# Side-chain replacements in a minibinder against ZapA

The target is the cell division protein ZapA from Clostridia, possibly just one domain of it.

Target sequence: MSKNKIKVKVCGTEFNILSEDNEEYTQKIASVVDRKMKQTLETNPRVSISNIAILTALEFCDLSKKFADQTENMKNQLNEYLEKAQKAREEADDARKETEKLRSEIETLRQRLADKDSKKSHETSEPLSAPVRRSSRRGKRLITTESREEAAEDIMSFFGNSADDTAENSSDDNA

The site combines an exposed strand edge with neighbouring helices, and the binder is a 79-residue miniprotein.

Starting binder: MSEENFKASIEIEETDDGFDVILTPPEGLSEGQKIANLAFALAFAVGYKQLSSDEERQKLAQEFRDIGVDKALEILKNQ

Backbone model:
Amino acid sequence: MSKNKIKVKVCGTEFNILSEDNEEYTQKIASVVDRKMKQTLETNPRVSISNIAILTALEFCDLSKKFADQTENMKNQLNEYLEKAQKAREEADDARKETEKLRSEIETLRQRLADKDSKKSHETSEPLSAPVRRSSRRGKRLITTESREEAAEDIMSFFGNSADDTAENSSDDNA
Amino acid sequence: MSEENFKASIEIEETDDGFDVILTPPEGLSEGQKIANLAFALAFAVGYKQLSSDEERQKLAQEFRDIGVDKALEILKNQ
């Protein structure tokens, strides 16, 4: 496991980070931390650098937890919908098999009635209506696939707001 | 014995090239935990380098050791 040596600048302080992460990732996170620490200092100009560092670290832990919660919730919802879809498909197949069985029985009974009518005398043969075809598979709406794409884009949007092609938006704001 | 599974090893080394911060994160971190670990280390490195006395640096290091790991775990535990 090799470590990368990456030079970063945070709050006017330059130093090297040796970690397994690549340079692009490390520079992006460093930029976000730099901006956040500067904002915290602007809001709290008399707070020591030690306390600014601690507050910044705690805020990122909180954000990290919020993203982890969102991801877990979406995974649980996806699994739940997959289970419901499998169950609905099984129920539809069972209903289809039962409908085919009932149609076969109706046809057999119609044959028996036709045999009796040919022995008796022809009389009213009121035709049966078409069989009922209420399929349960028509009653459900699909869940859009946009939800999975939007979850991935939400994570990128969070980083994008802080470092979104940052040269264009973030640099226009206050320092 | 294992309550410090989250805890990254942060080592500071001053060389002729400058100021090196060496991170050894624990295995099995989620993506969010990796972000928090890196941000924690960056914040520590800034504070450490900007302090001028060894006494203040040791105090900051002790505060980050004692509070940052426990606080990070507390926040993540409320998932």

All structures and binding outcomes here are computed, not measured. Replacements are always in the binder, and each variant is compared with the template, meaning the best design so far.

## p.Ile22Tyr/p.Leu42Trp

Built from the starting design, this variant is predicted to be a far weaker binder. In the template, binder Ile22 rests on target Lys3 and Leu18, while Leu42, in the binder's first helix, sits among target Phe15, Ile17, Ile29, Ala30 and Val33. Tryptophan may be too bulky for that pocket, but the variant cannot be placed reliably, so neither replacement can be singled out.

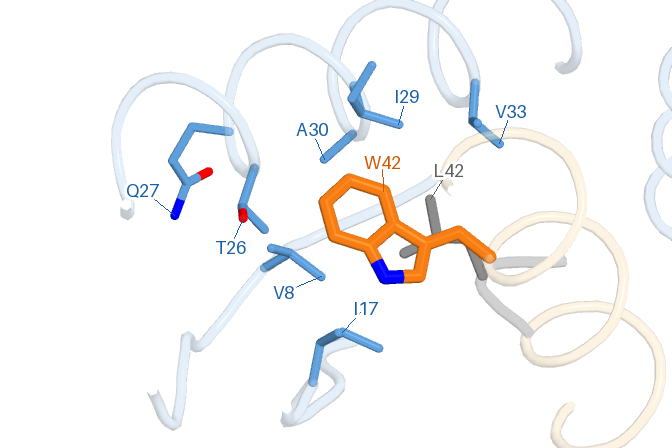
Binder p.Leu42Trp near target Ile17, Ile29 and Val33, with the old side chain gray, the new one orange and target residues blue. Dashes in these pictures mark polar contacts in a single prediction; a bond that most other predictions lack is treated as absent in the text.

## p.Ala36Tyr/p.Ala43Ile

This pair is predicted to bind better, and it becomes the template. Both positions lie in the first helix. Binder Ala36 touches target Ser64, whereas Tyr36 lies against Phe60 and Cys61. Binder Ala43 only grazes target Met37 and Ala53; Ile43 engages both, plus Val33, Thr56 and Phe60. Both larger side chains plausibly fill vacant hydrophobic space.

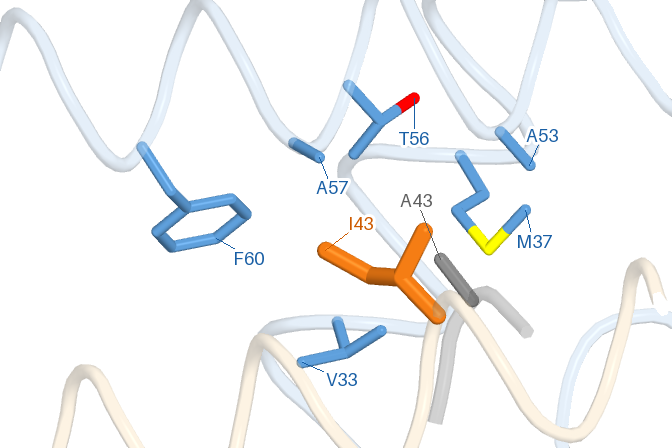
Binder p.Ala43Ile with target Val33, Met37, Ala53, Thr56 and Phe60.

## p.Leu38Gln/p.Gly47Tyr

The predicted interface is far worse than the template's. In the first helix, binder Leu38 covers target Tyr25 and Ile29, and Gly47 skims Ile49 and Ala53. No trustworthy arrangement emerges for the variant. Burying a polar amide, or forcing a ring where glycine fits, could each be responsible.

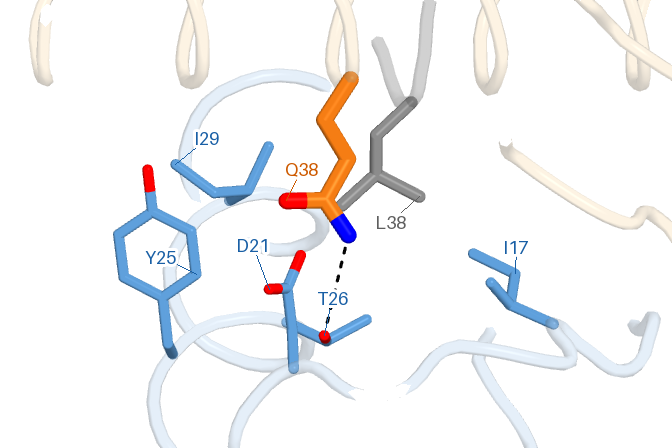
Binder p.Leu38Gln with target Ile17, Tyr25 and Ile29.

## p.Ile43Ala/p.Ile67Lys

Made from the template, this variant is modelled as much the weaker binder. Binder position 43 gives up its broad hydrophobic seat and reaches only target Thr56 and Ala57. In the second helix, binder Ile67 touches target Leu58, but Lys67 finds no lasting partner. Lost nonpolar packing at either position may explain the drop.

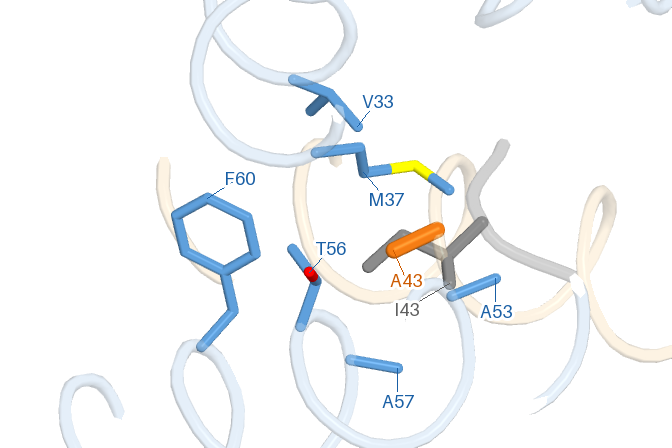
Binder p.Ile43Ala with target Val33, Met37, Thr56 and Ala57.

## p.Phe19Leu/p.Lys71Tyr

The prediction is a better binder, and both replacements are carried forward. On the binder's pairing strand, Leu19 does what Phe19 does, touching target Phe15 and sharing a backbone hydrogen bond with Asn16. In the second helix, binder Lys71 hydrogen-bonds to target Ser64, while Tyr71 has no consistent contact in this model. These contacts do not explain the gain.

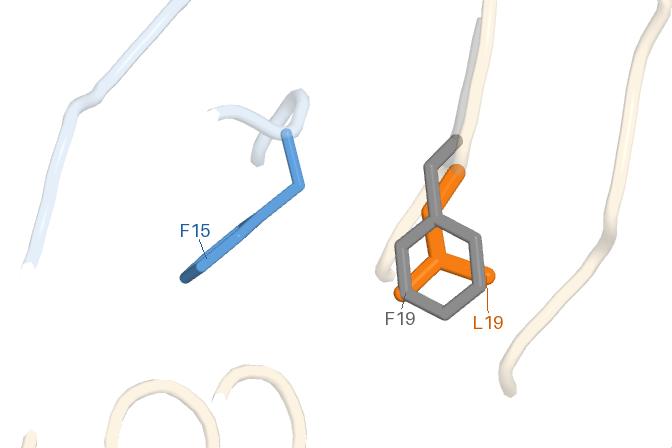
Binder p.Phe19Leu beside target Phe15.

## p.Lys7Leu/p.Gln50Ser

The computed interface improves on the template's, so this variant takes its place. Binder loop position 7 makes no stable target contact with either side chain. In the first helix, Ser50 keeps Gln50's contact with target Ile49 but loses its hydrogen bond to Thr13. Elsewhere, binder Glu31 gains a hydrogen bond to target Tyr25, and several hydrophobic contacts shift. The helix may settle more comfortably, though the cause is unclear.

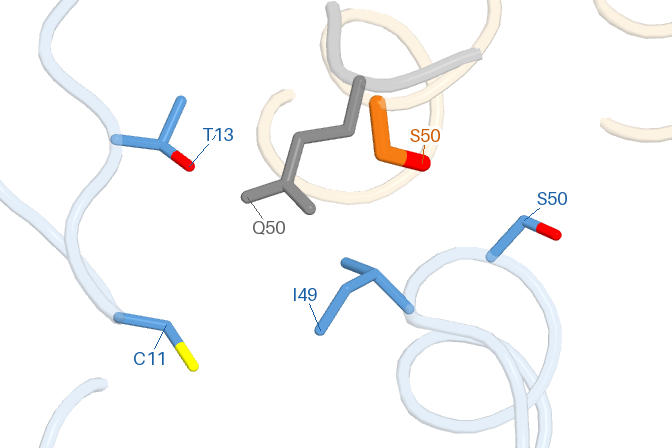
Binder p.Gln50Ser with target Cys11, Thr13 and Ile49.

## p.Leu19His/p.Val46Pro

Built from the new template, this variant is expected to bind more weakly. Binder His19 retains the backbone bond to target Asn16 but leaves Phe15. Binder Pro46 touches the same target residues as Val46: Val10, Thr13, Phe15 and Met37. Proline lacks a backbone amide hydrogen, so it may strain the first helix even with those contacts intact.

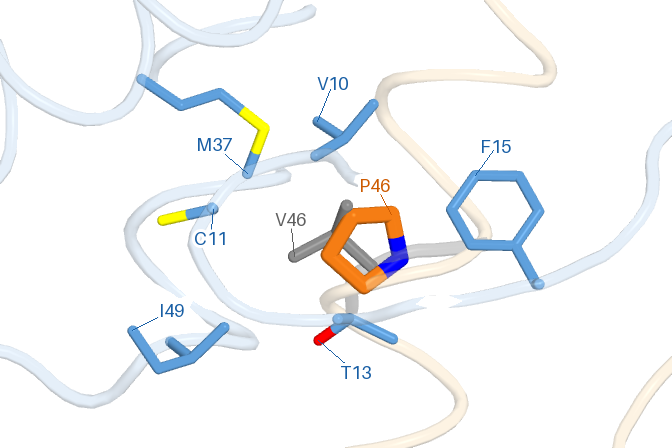
Binder p.Val46Pro with target Val10, Thr13, Phe15 and Met37.

## p.Leu42Met/p.Leu60Phe

This pair is predicted to be a worse binder. Binder Met42 keeps leucine's partners and adds target Ile17 and Thr26. In the second helix, Phe60 extends Leu60's contact with target Ile54 to Ser50 and Ala53. Meanwhile, binder Val21 loses target Phe15, and binder Leu38 loses target Ile17. The added reach may come at the expense of neighbouring packing.

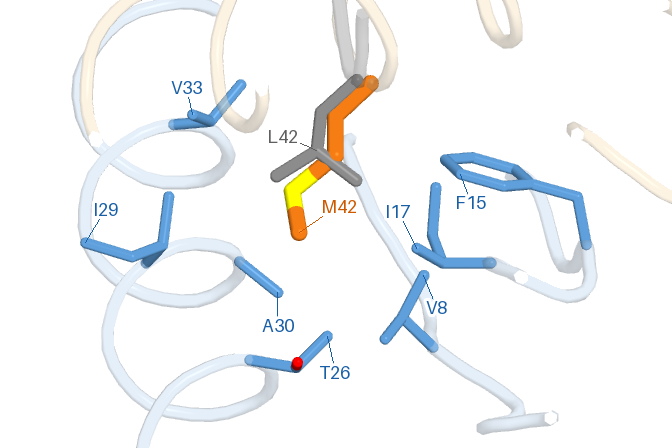
Binder p.Leu42Met with target Phe15, Ile17, Thr26 and Val33.

## p.Leu42Ala/p.Phe64Arg

The modelled interface falls far below the template's. Binder Ala42 still meets target Phe15 and Val33 but cannot reach Ile29 or Ala30. Binder Phe64, in the second helix, covers target Ala53, Ile54 and Ala57, whereas Arg64 keeps only Ile54. An underfilled pocket and a charge against a nonpolar patch are both plausible costs.

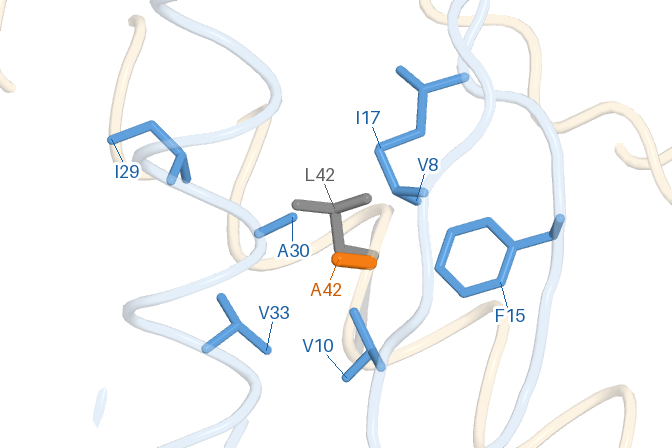
Binder p.Leu42Ala with target Phe15, Ile29, Ala30 and Val33.

## p.Leu19Phe/p.Glu31Ile

This variant is predicted to bind about as strongly as the template, which stays. Binder Phe19 preserves the contacts with target Phe15 and Asn16. In the first helix, Ile31 cannot make Glu31's hydrogen bond and only brushes target Tyr25, although binder Ile35 now meets that ring. The hydrogen bond appears dispensable.

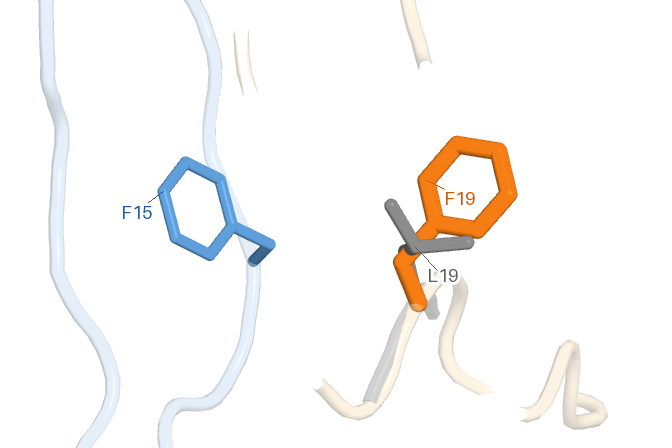
Binder p.Leu19Phe beside target Phe15.

## p.Ala39Asn/p.Tyr71Met

The expectation here is a worse binder. In the first helix, binder Ala39 faces target Phe60, and Asn39 also reaches Val33, putting an amide in greasy surroundings. In the current template, binder Tyr71 lies along target Cys61, Ser64 and Lys65. Met71 loses Lys65, as does binder Ile75. Either polar burial or reduced coverage could matter.

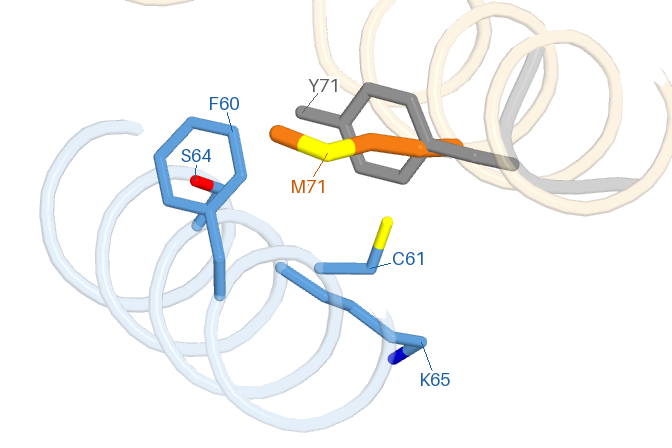
Binder p.Tyr71Met with target Cys61, Ser64 and Lys65.

## p.Val21Asn/p.Phe40Tyr

The computed interface is much poorer than the template's. On the pairing strand, binder Val21 nestles against target Phe15 and Ile17 and makes backbone bonds with Asn16 and Leu18. Asn21 loses Ile17 and Leu18. Target Asn16 also trades binder Leu19 for Leu23 as a backbone partner, suggesting that the strand slips. In the first helix, Tyr40 touches target Ala57 just as Phe40 does, though its hydroxyl may carry its own cost.

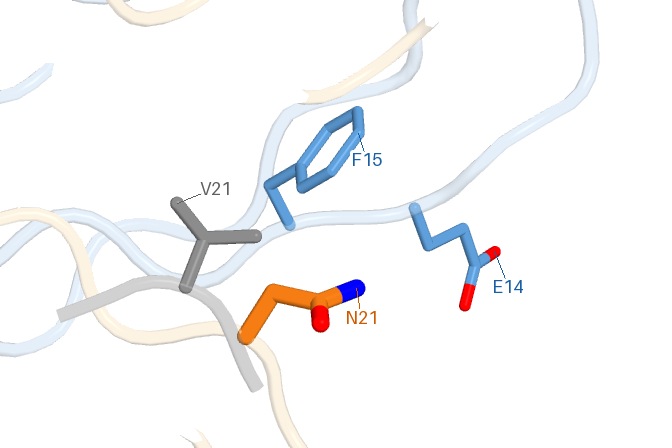
Binder p.Val21Asn near target Glu14 and Phe15, with the old binder overlaid on the new pose.

## p.Val46Asn/p.Leu51Gln

Derived from the template, this variant is the weaker binder in the prediction. Binder Asn46 hydrogen-bonds to target Thr13 and the Val10 backbone and still touches Met37, but drops Phe15. Binder loop residue Leu51 rests on target Ser50, which Gln51 hardly reaches. The new hydrogen bonds apparently do not repay the lost packing.

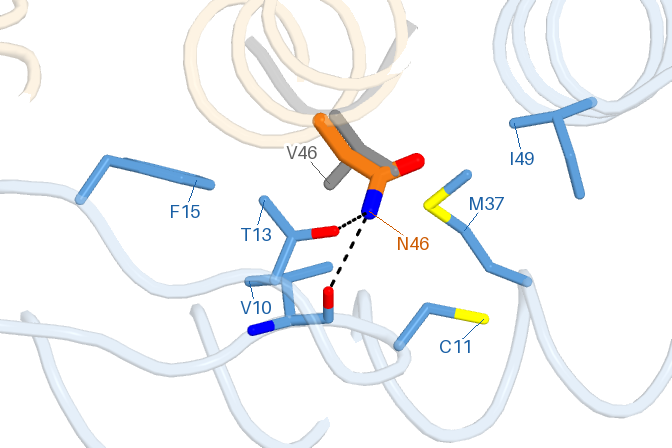
Binder p.Val46Asn with target Val10, Thr13, Phe15 and Met37.

## p.Glu31Arg/p.Phe64Val

This pair is expected to bind less well. Binder Arg31 loses the hydrogen bond to target Tyr25, and Val64 no longer holds Ala53, Ile54 or Ala57. Since an earlier variant tolerates losing that bond, the missing ring is the likelier cause.

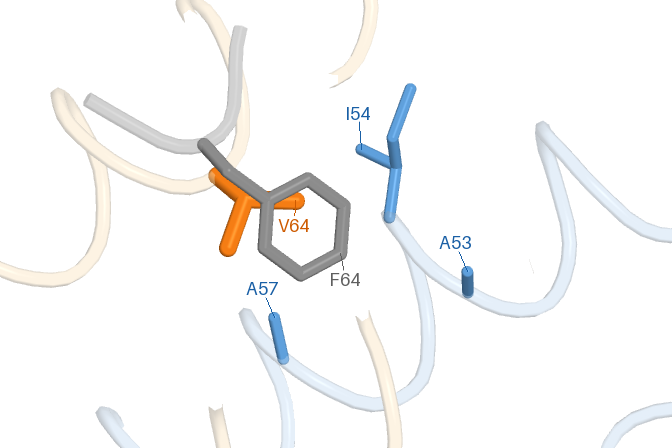
Binder p.Phe64Val with target Ala53, Ile54 and Ala57.

## p.Asp17Phe/p.Glu31Gln

The predicted interface roughly equals the template's, and neither replacement is kept. Binder loop residue Asp17 forms a salt bridge with target Lys5 and a hydrogen bond with Asn16; Phe17 makes neither. Binder Gln31 maintains the bond to target Tyr25. The loop's polar contacts seem to add little, perhaps because water competes for them.

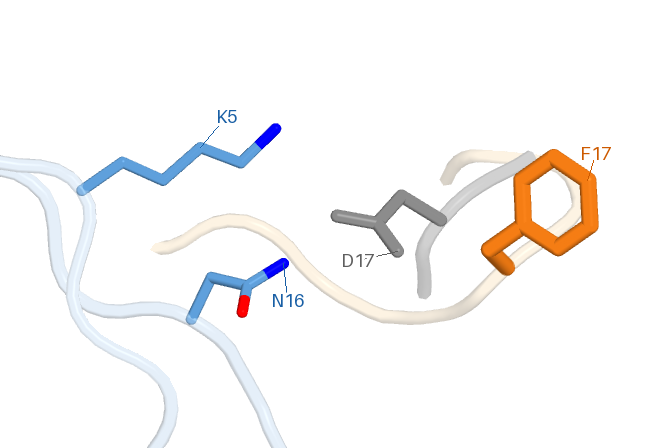
Binder p.Asp17Phe with target Lys5 and Asn16.

## p.Leu42Phe/p.Glu74Tyr

Modelled binding is neither clearly stronger nor weaker, so the template stays. Binder Phe42 keeps leucine's partners and adds target Val8, Val10, Ile17 and Thr26. In the second helix, Tyr74 retains Glu74's contact with target Lys65 and hydrogen-bonds to Asp69. However, binder Val46 loses target Phe15, and binder Ile75 loses target Lys65, so gains and losses may cancel.

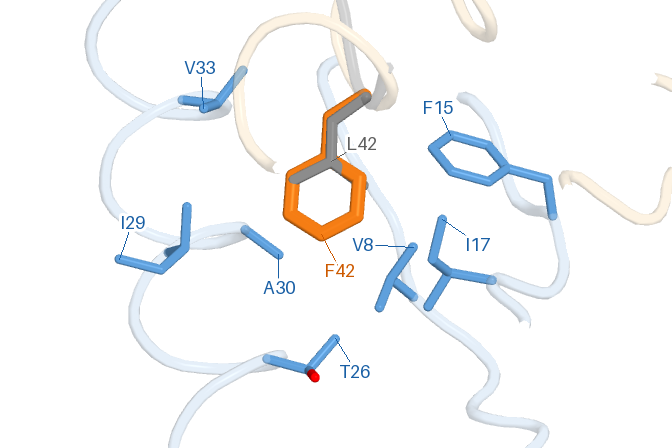
Binder p.Leu42Phe with target Val8, Phe15, Ile17 and Val33.

## The best design and what ZapA wants

The best design carries p.Lys7Leu/p.Phe19Leu/p.Ala36Tyr/p.Ala43Ile/p.Gln50Ser/p.Lys71Tyr and is predicted to bind far better than the start.

Final binder: MSEENFLASIEIEETDDGLDVILTPPEGLSEGQKIYNLAFALIFAVGYKSLSSDEERQKLAQEFRDIGVDYALEILKNQ

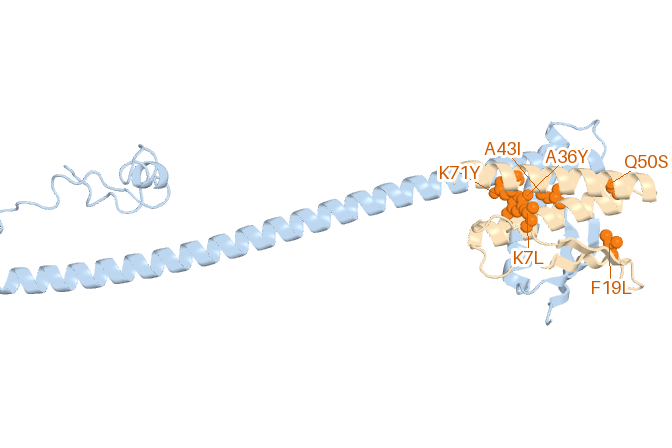
The final complex, with the target pale blue, the binder pale orange and side chains that differ from the start as orange spheres.

The predictions favor a binder strand paired with target Asn16 and Leu18, with valine at binder position 21 and leucine or phenylalanine at 19 covering target Phe15.

In the binder's first helix, they favor Tyr36 against target Phe60 and Cys61, and a nonpolar face of Leu38, Ala39, Leu42, Ile43 and Val46. Shape seems to matter at 42: the phenylalanine variant holds level, while those with alanine, methionine or tryptophan fall behind. In the second helix, they favor Phe64 over target Ala53, Ile54 and Ala57, supported by binder Ile67 and Tyr71. The polar contacts of binder positions 17 and 31 look negotiable.

Because the replacements come in pairs, these preferences are inferences. Taken together, the predictions argue against polar or charged residues on the hydrophobic face, proline within the first helix, shrinking the main anchors, and adding bulk merely to gain contacts.